# Nanobody mutations against the Enterococcus prophage maintenance system killer protein

Target sequence: MTIYLTAKDIIRTNAKVISRFSEGETIGVKEAHSLDMTIKQPSQAVFEKELYPTIYDKASILVINLVTKRPFHNGNKRTAFVAKITFLELNGYTTSFSQQEAIHFILDITVIDTPTT

Starting nanobody, numbered sequentially: QVQLQESGGGLVAAGGSLRLSCAASGNTSSIAGMGWYRQAPGKERELVASISIVGRTYYADSVKGRFTISRDNAKNTVYLAMASLKPEDTAVYYCAADEAPLSVVILPILDQWDYWGQGTQVTVSS

Backbone model:
Amino acid sequence: MTIYLTAKDIIRTNAKVISRFSEGETIGVKEAHSLDMTIKQPSQAVFEKELYPTIYDKASILVINLVTKRPFHNGNKRTAFVAKITFLELNGYTTSFSQQEAIHFILDITVIDTPTT
Amino acid sequence: QVQLQESGGGLVAAGGSLRLSCAASGNTSSIAGMGWYRQAPGKERELVASISIVGRTYYADSVKGRFTISRDNAKNTVYLAMASLKPEDTAVYYCAADEAPLSVVILPILDQWDYWGQGTQVTVSS
């Protein structure tokens, strides 16, 4: 059974990311409809067949939507990175990077658009 | 609100073992991540271990192989089993909990845990 992130989970993630790395930037949802769609798409099914059947597929569409639809005022890319790693870990996958590597990715995320981790 | 209560601290000889417990009470269904921090006199607070709601764990390098974090979700309790204790493990140990289901690697980086315990002293004598 897949464990999905809720809107509340992702909103809290955005707030923590901004507070830690971008203090002073506006926290919160800019486009609530966009966030709702972002959260629901990984579990979407047509005729009871999932459109995103693997955990990797689900993580990928979650990240793509956060980055491209930008439902938050700020920190959409950083939120997407943290949400990806969190989603993967909740569903049985581990990451191969250190905390220092994670810090560097988060700080640089606006320059790097195609992380594999 | 959630309240955290640590127990199990004390004095132990070097090479010994100790088991810390942290019981959560209040709105415990909101808790996702839990962890242990420690602070020795004159030093900054540091992460010891973290554990996710699904049991994924992360350890500081200084304690890998000697300490084990675990949780009992039915009892809303997190544990830290400490073995092969050294004098440098002497510190006040703090339980922390968070409502966001963040990665065990990432949550300590953000270091914005929602709840903290009062701390329990661990003293390792040489």

All structures and binding effects here are computed predictions, not experimental findings.

## P101->A, S103->R, V104->A

In the binder's CDR3, P101 rests against target D9 and L90, S103 touches I85 and hydrogen-bonds to T86 and E89, and V104 makes a backbone hydrogen bond to E89. How do these mutations rate?

Very harmful, most likely. No reliable pose is predicted, and the mutations' effects cannot be separated here.

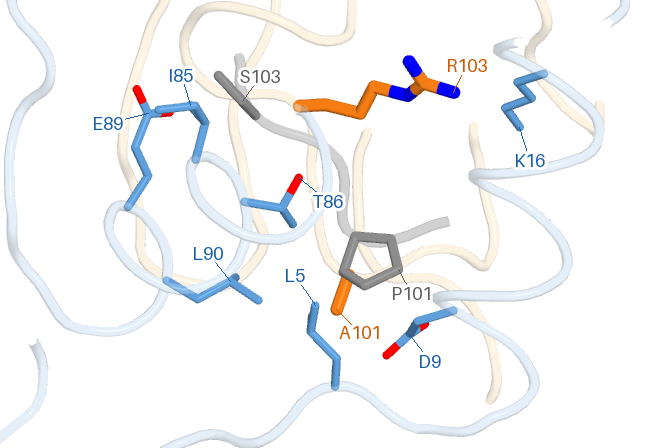
P101->A and S103->R near target D9, T86, E89 and L90, with old side chains gray, new ones orange and target residues blue. Dashes in these pictures mark polar contacts in a single prediction; some don't hold up in repeat predictions, and the text doesn't count them.

## S103->R

Would arginine alone, replacing the serine beside target I85, T86 and E89, give a firmer hold?

No, the predicted hold is far weaker, with no dependable pose. Arginine is probably too large to fit against this helix.

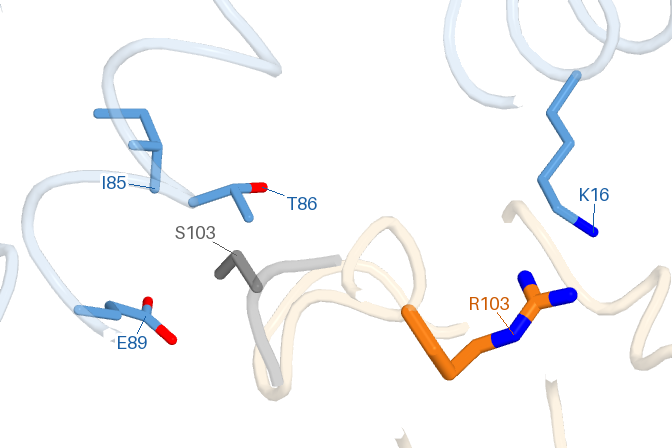
S103->R, overlaid on the earlier pose, near target I85, T86 and E89.

## P101->T

Which way does binding move when threonine replaces the proline against target D9 and L90?

Upward, in the prediction. T101 keeps the L90 contact and hydrogen-bonds to D9 through backbone and side chain, probably because it offers donors that proline lacks. This mutant becomes the baseline.

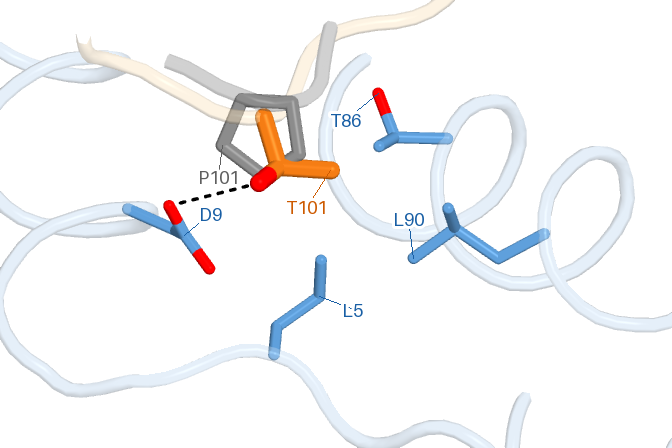
P101->T near target D9 and L90.

## D98->E, V104->D, I109->M

In CDR3, D98 forms a salt bridge with target K16, V104's backbone bonds to E89, and I109 touches Q99 and I103 while its backbone bonds to R20. Do these mutations hurt?

Yes, predicted binding suffers badly, and no trustworthy pose emerges. Aspartate beside target E89 may be repelled, but no mutation is isolated.

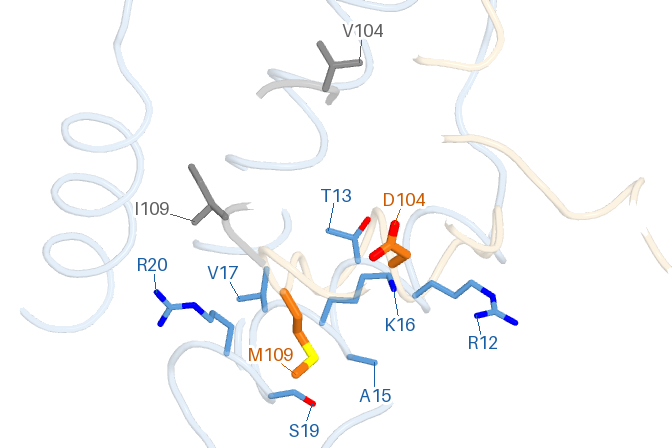
I109->M and V104->D, overlaid on the earlier pose, with target K16, V17 and R20.

## I106->M

Binder I106, in CDR3, lies against target V82. Is the methionine mutant a poorer binder than the baseline?

No, it is predicted to be equivalent. M106 also reaches I85, but binder V105 loses its backbone bond to Q99, perhaps offsetting the gain. The baseline stays.

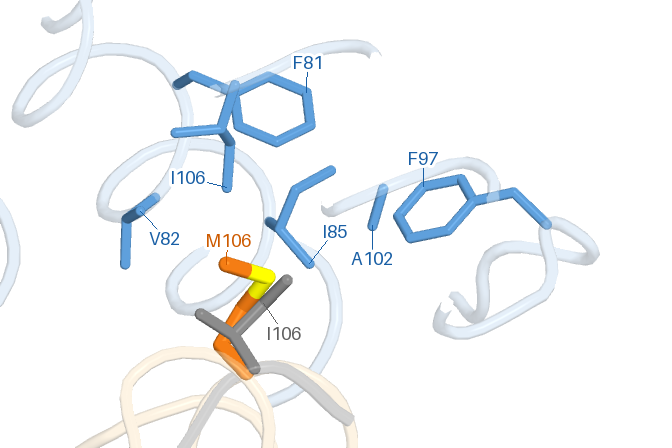
I106->M near target V82 and I85.

## V105->T

V105, in CDR3, touches target Q99 and bonds to it through the backbone. Does threonine improve the binder?

It appears not; predicted binding worsens. T105 keeps that bond and adds one to E89, but no longer nestles against Q99. Nonpolar contact may be worth more here than a hydroxyl.

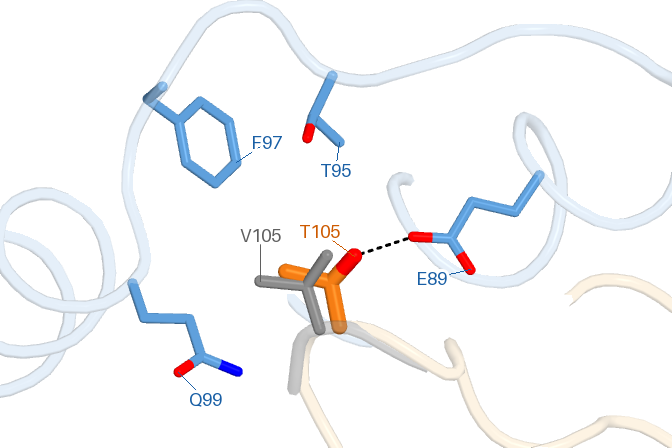
V105->T near target E89 and Q99.

## I109->V, Q112->V

I109 contacts target R20, Q99 and I103, while Q112, also in CDR3, leans on K16 and makes a backbone bond to it. How do valines rate here?

Harmful, the prediction suggests. V109 keeps the same partners, whereas V112 retains only the backbone bond, and binder Y58 loses its hydrogen bond to Q99. Either loss could matter.

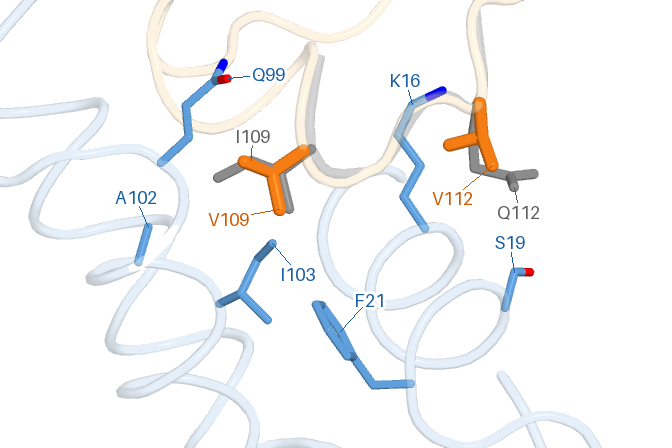
I109->V and Q112->V near target K16, Q99 and I103.

## V54->T

V54, in CDR2, rests on target L90. Would threonine hold the target more firmly?

No, about as firmly as before, by prediction. T54 only grazes L90, while binder R56 gains contacts with E89, which may compensate. The mutation is not kept.

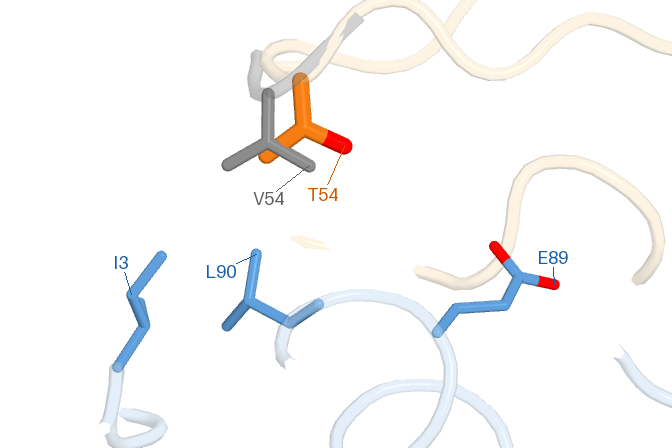
V54->T near target E89 and L90.

## I109->P

In which direction does binding go with proline replacing the isoleucine that contacts target R20, Q99 and I103?

Steeply downward, as modelled. P109 touches only R20, without the backbone bond. The pose shifts, and binder T101 loses its D9 hydrogen bonds and L90 contact. The rigid ring probably distorts the loop.

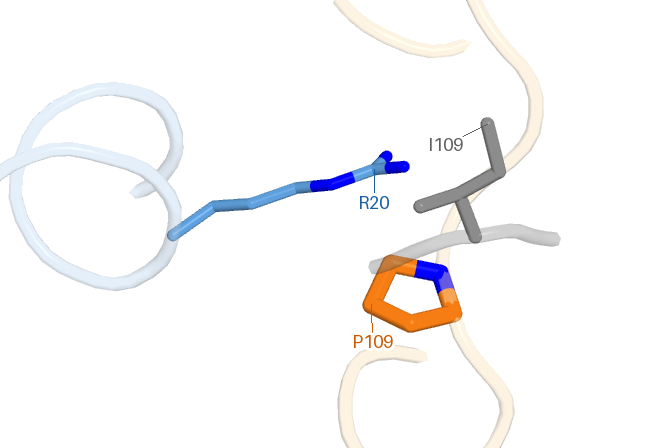
I109->P near target R20, with the old binder overlaid on the new pose.

## V104->F, L110->A

V104's backbone bonds to target E89, and L110, also in CDR3, sits among K16, V17, R20 and F21. Do these mutations hurt?

Yes, predicted binding falls sharply, with no credible pose. Phenylalanine may crowd the interface, alanine may leave a hydrophobic gap, or both.

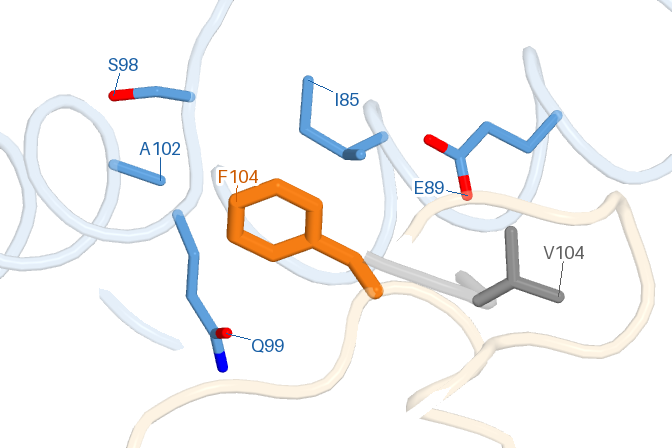
V104->F near target I85, E89 and Q99.

## A100->D

A100, in CDR3, touches target R12. Is the aspartate mutant a poorer binder?

Yes, far poorer by prediction, and its pose is uncertain. Despite the positive R12, a carboxylate may be repelled by nearby target D9 or be costly to bury.

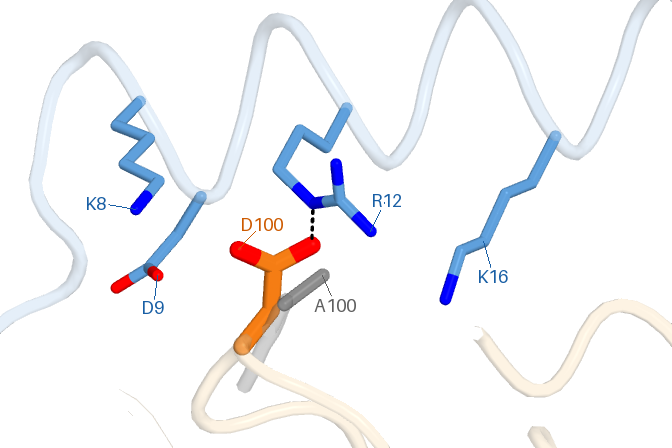
A100->D near target D9, R12 and K16.

## R56->S, P108->D, D114->N

R56, in CDR2, hydrogen-bonds to target G92's backbone. In CDR3, P108 brushes Q99 and D114 forms salt bridges with R12 and K16. Is the binder improved?

It appears not; predicted binding is much worse. S56 touches E89 instead of G92, D108 still only skims Q99, and neutral N114 loses the salt bridges. These losses plausibly add up, though none is isolated.

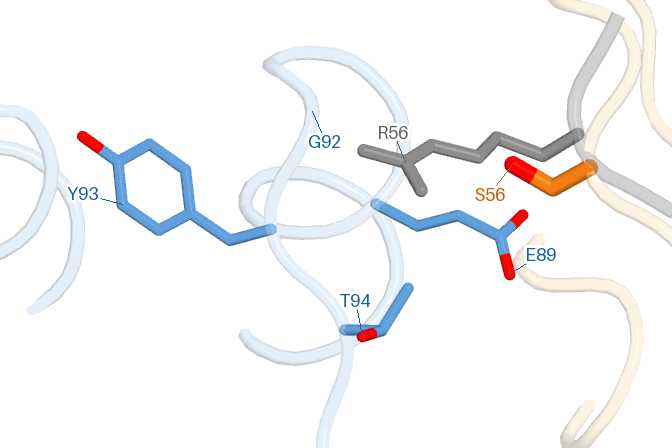
R56->S near target E89 and G92.

## S103->A, I106->M

S103 touches target I85 and hydrogen-bonds to T86 and E89, while binder I106 contacts V82. How does this pair rate?

Beneficial, according to the prediction. A103 fits against I85, T86 and E89, keeping the backbone bond to T86, and M106 reaches target V82, I85 and I106. Methionine alone was neutral, so alanine or the pairing probably explains the gain, with snug fit outweighing serine's hydrogen bond. Both enter the baseline.

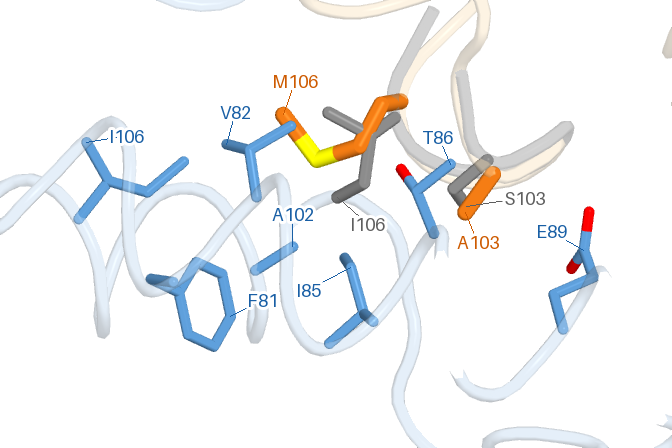
S103->A and I106->M near target V82, I85, T86 and E89.

## I53->L, I109->L

I53, in CDR2, grazes target L90, while I109 now touches F21, Q99 and I103 and bonds to R20. Would leucines grip more firmly?

No, the predicted grip is far weaker. L53 makes no lasting contact, binder L109 and L110 both lose F21, and D114 loses its K16 salt bridge. Leucine's different branching may unsettle CDR3, though position 53 could contribute.

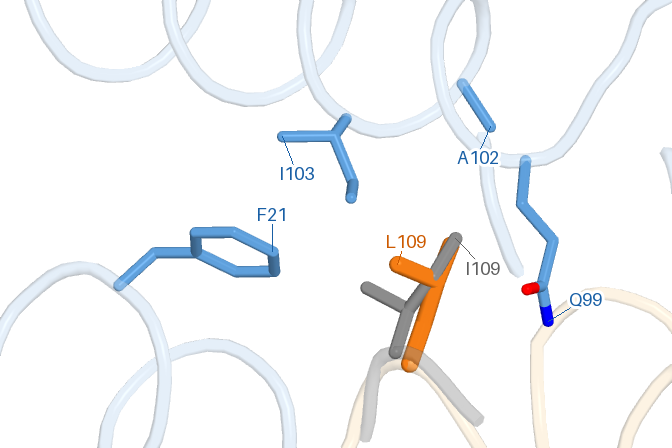
I109->L near target F21, Q99 and I103.

## A100->V, V104->A, I109->V

A100 now touches target K16, V104 contacts E89, and I109 meets R20, F21, Q99 and I103. Which way does binding move?

Upward, as computed. V100 spreads across D9, R12 and K16, and A104 keeps the backbone bond to E89. V109 gives up R20 but adds A102, and binder T101 regains a backbone bond to D9. Broader contact at 100 may help, but credit cannot be assigned. All three are kept.

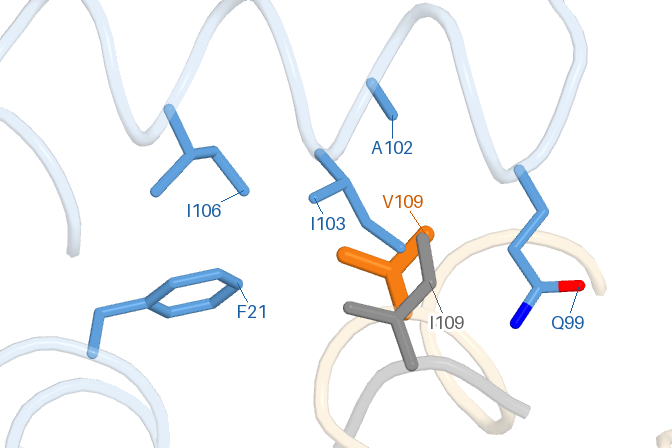
I109->V near target F21, Q99, A102 and I103.

## The resulting nanobody

The best design carries A100->V, P101->T, S103->A, V104->A, I106->M and I109->V. It is predicted to bind far better than the start, with a confidently modelled interface.

Final sequence: QVQLQESGGGLVAAGGSLRLSCAASGNTSSIAGMGWYRQAPGKERELVASISIVGRTYYADSVKGRFTISRDNAKNTVYLAMASLKPEDTAVYYCAADEVTLAAVMLPVLDQWDYWGQGTQVTVSS

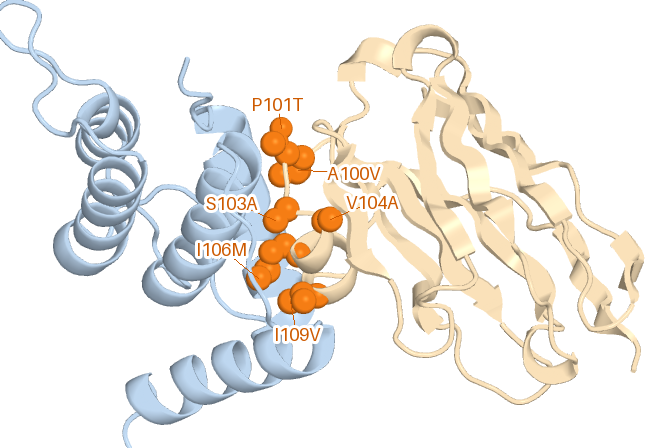
The final complex, with the target pale blue, the binder pale orange and mutated side chains as orange spheres.

## What does this target want from a binder?

The predictions favor a CDR3 lying closely against the target's helices. Threonine at 101, hydrogen-bonding to target D9, is the clearest single gain. Position 103 needs a tiny side chain against target I85, T86 and E89. The best design also has valine at 100 and 109 and alanine at 104, though these succeed only as a tested group.

Nonpolar binder residues V105, M106, V109 and L110 cover target V17, F21, F81, V82, I85, F97 and I103. Acidic D98, E99 and D114 pair with target R12 and K16, while CDR2's R56 and Y58 hydrogen-bond to the backbone of target G92 and Q99.

The predictions argue against arginine at 103, aspartate at 100, proline at 109 and threonine at 105. Bulk or charge at 104, trimming L110 and replacing R56 or D114 also look risky, on the weaker evidence of combined mutations.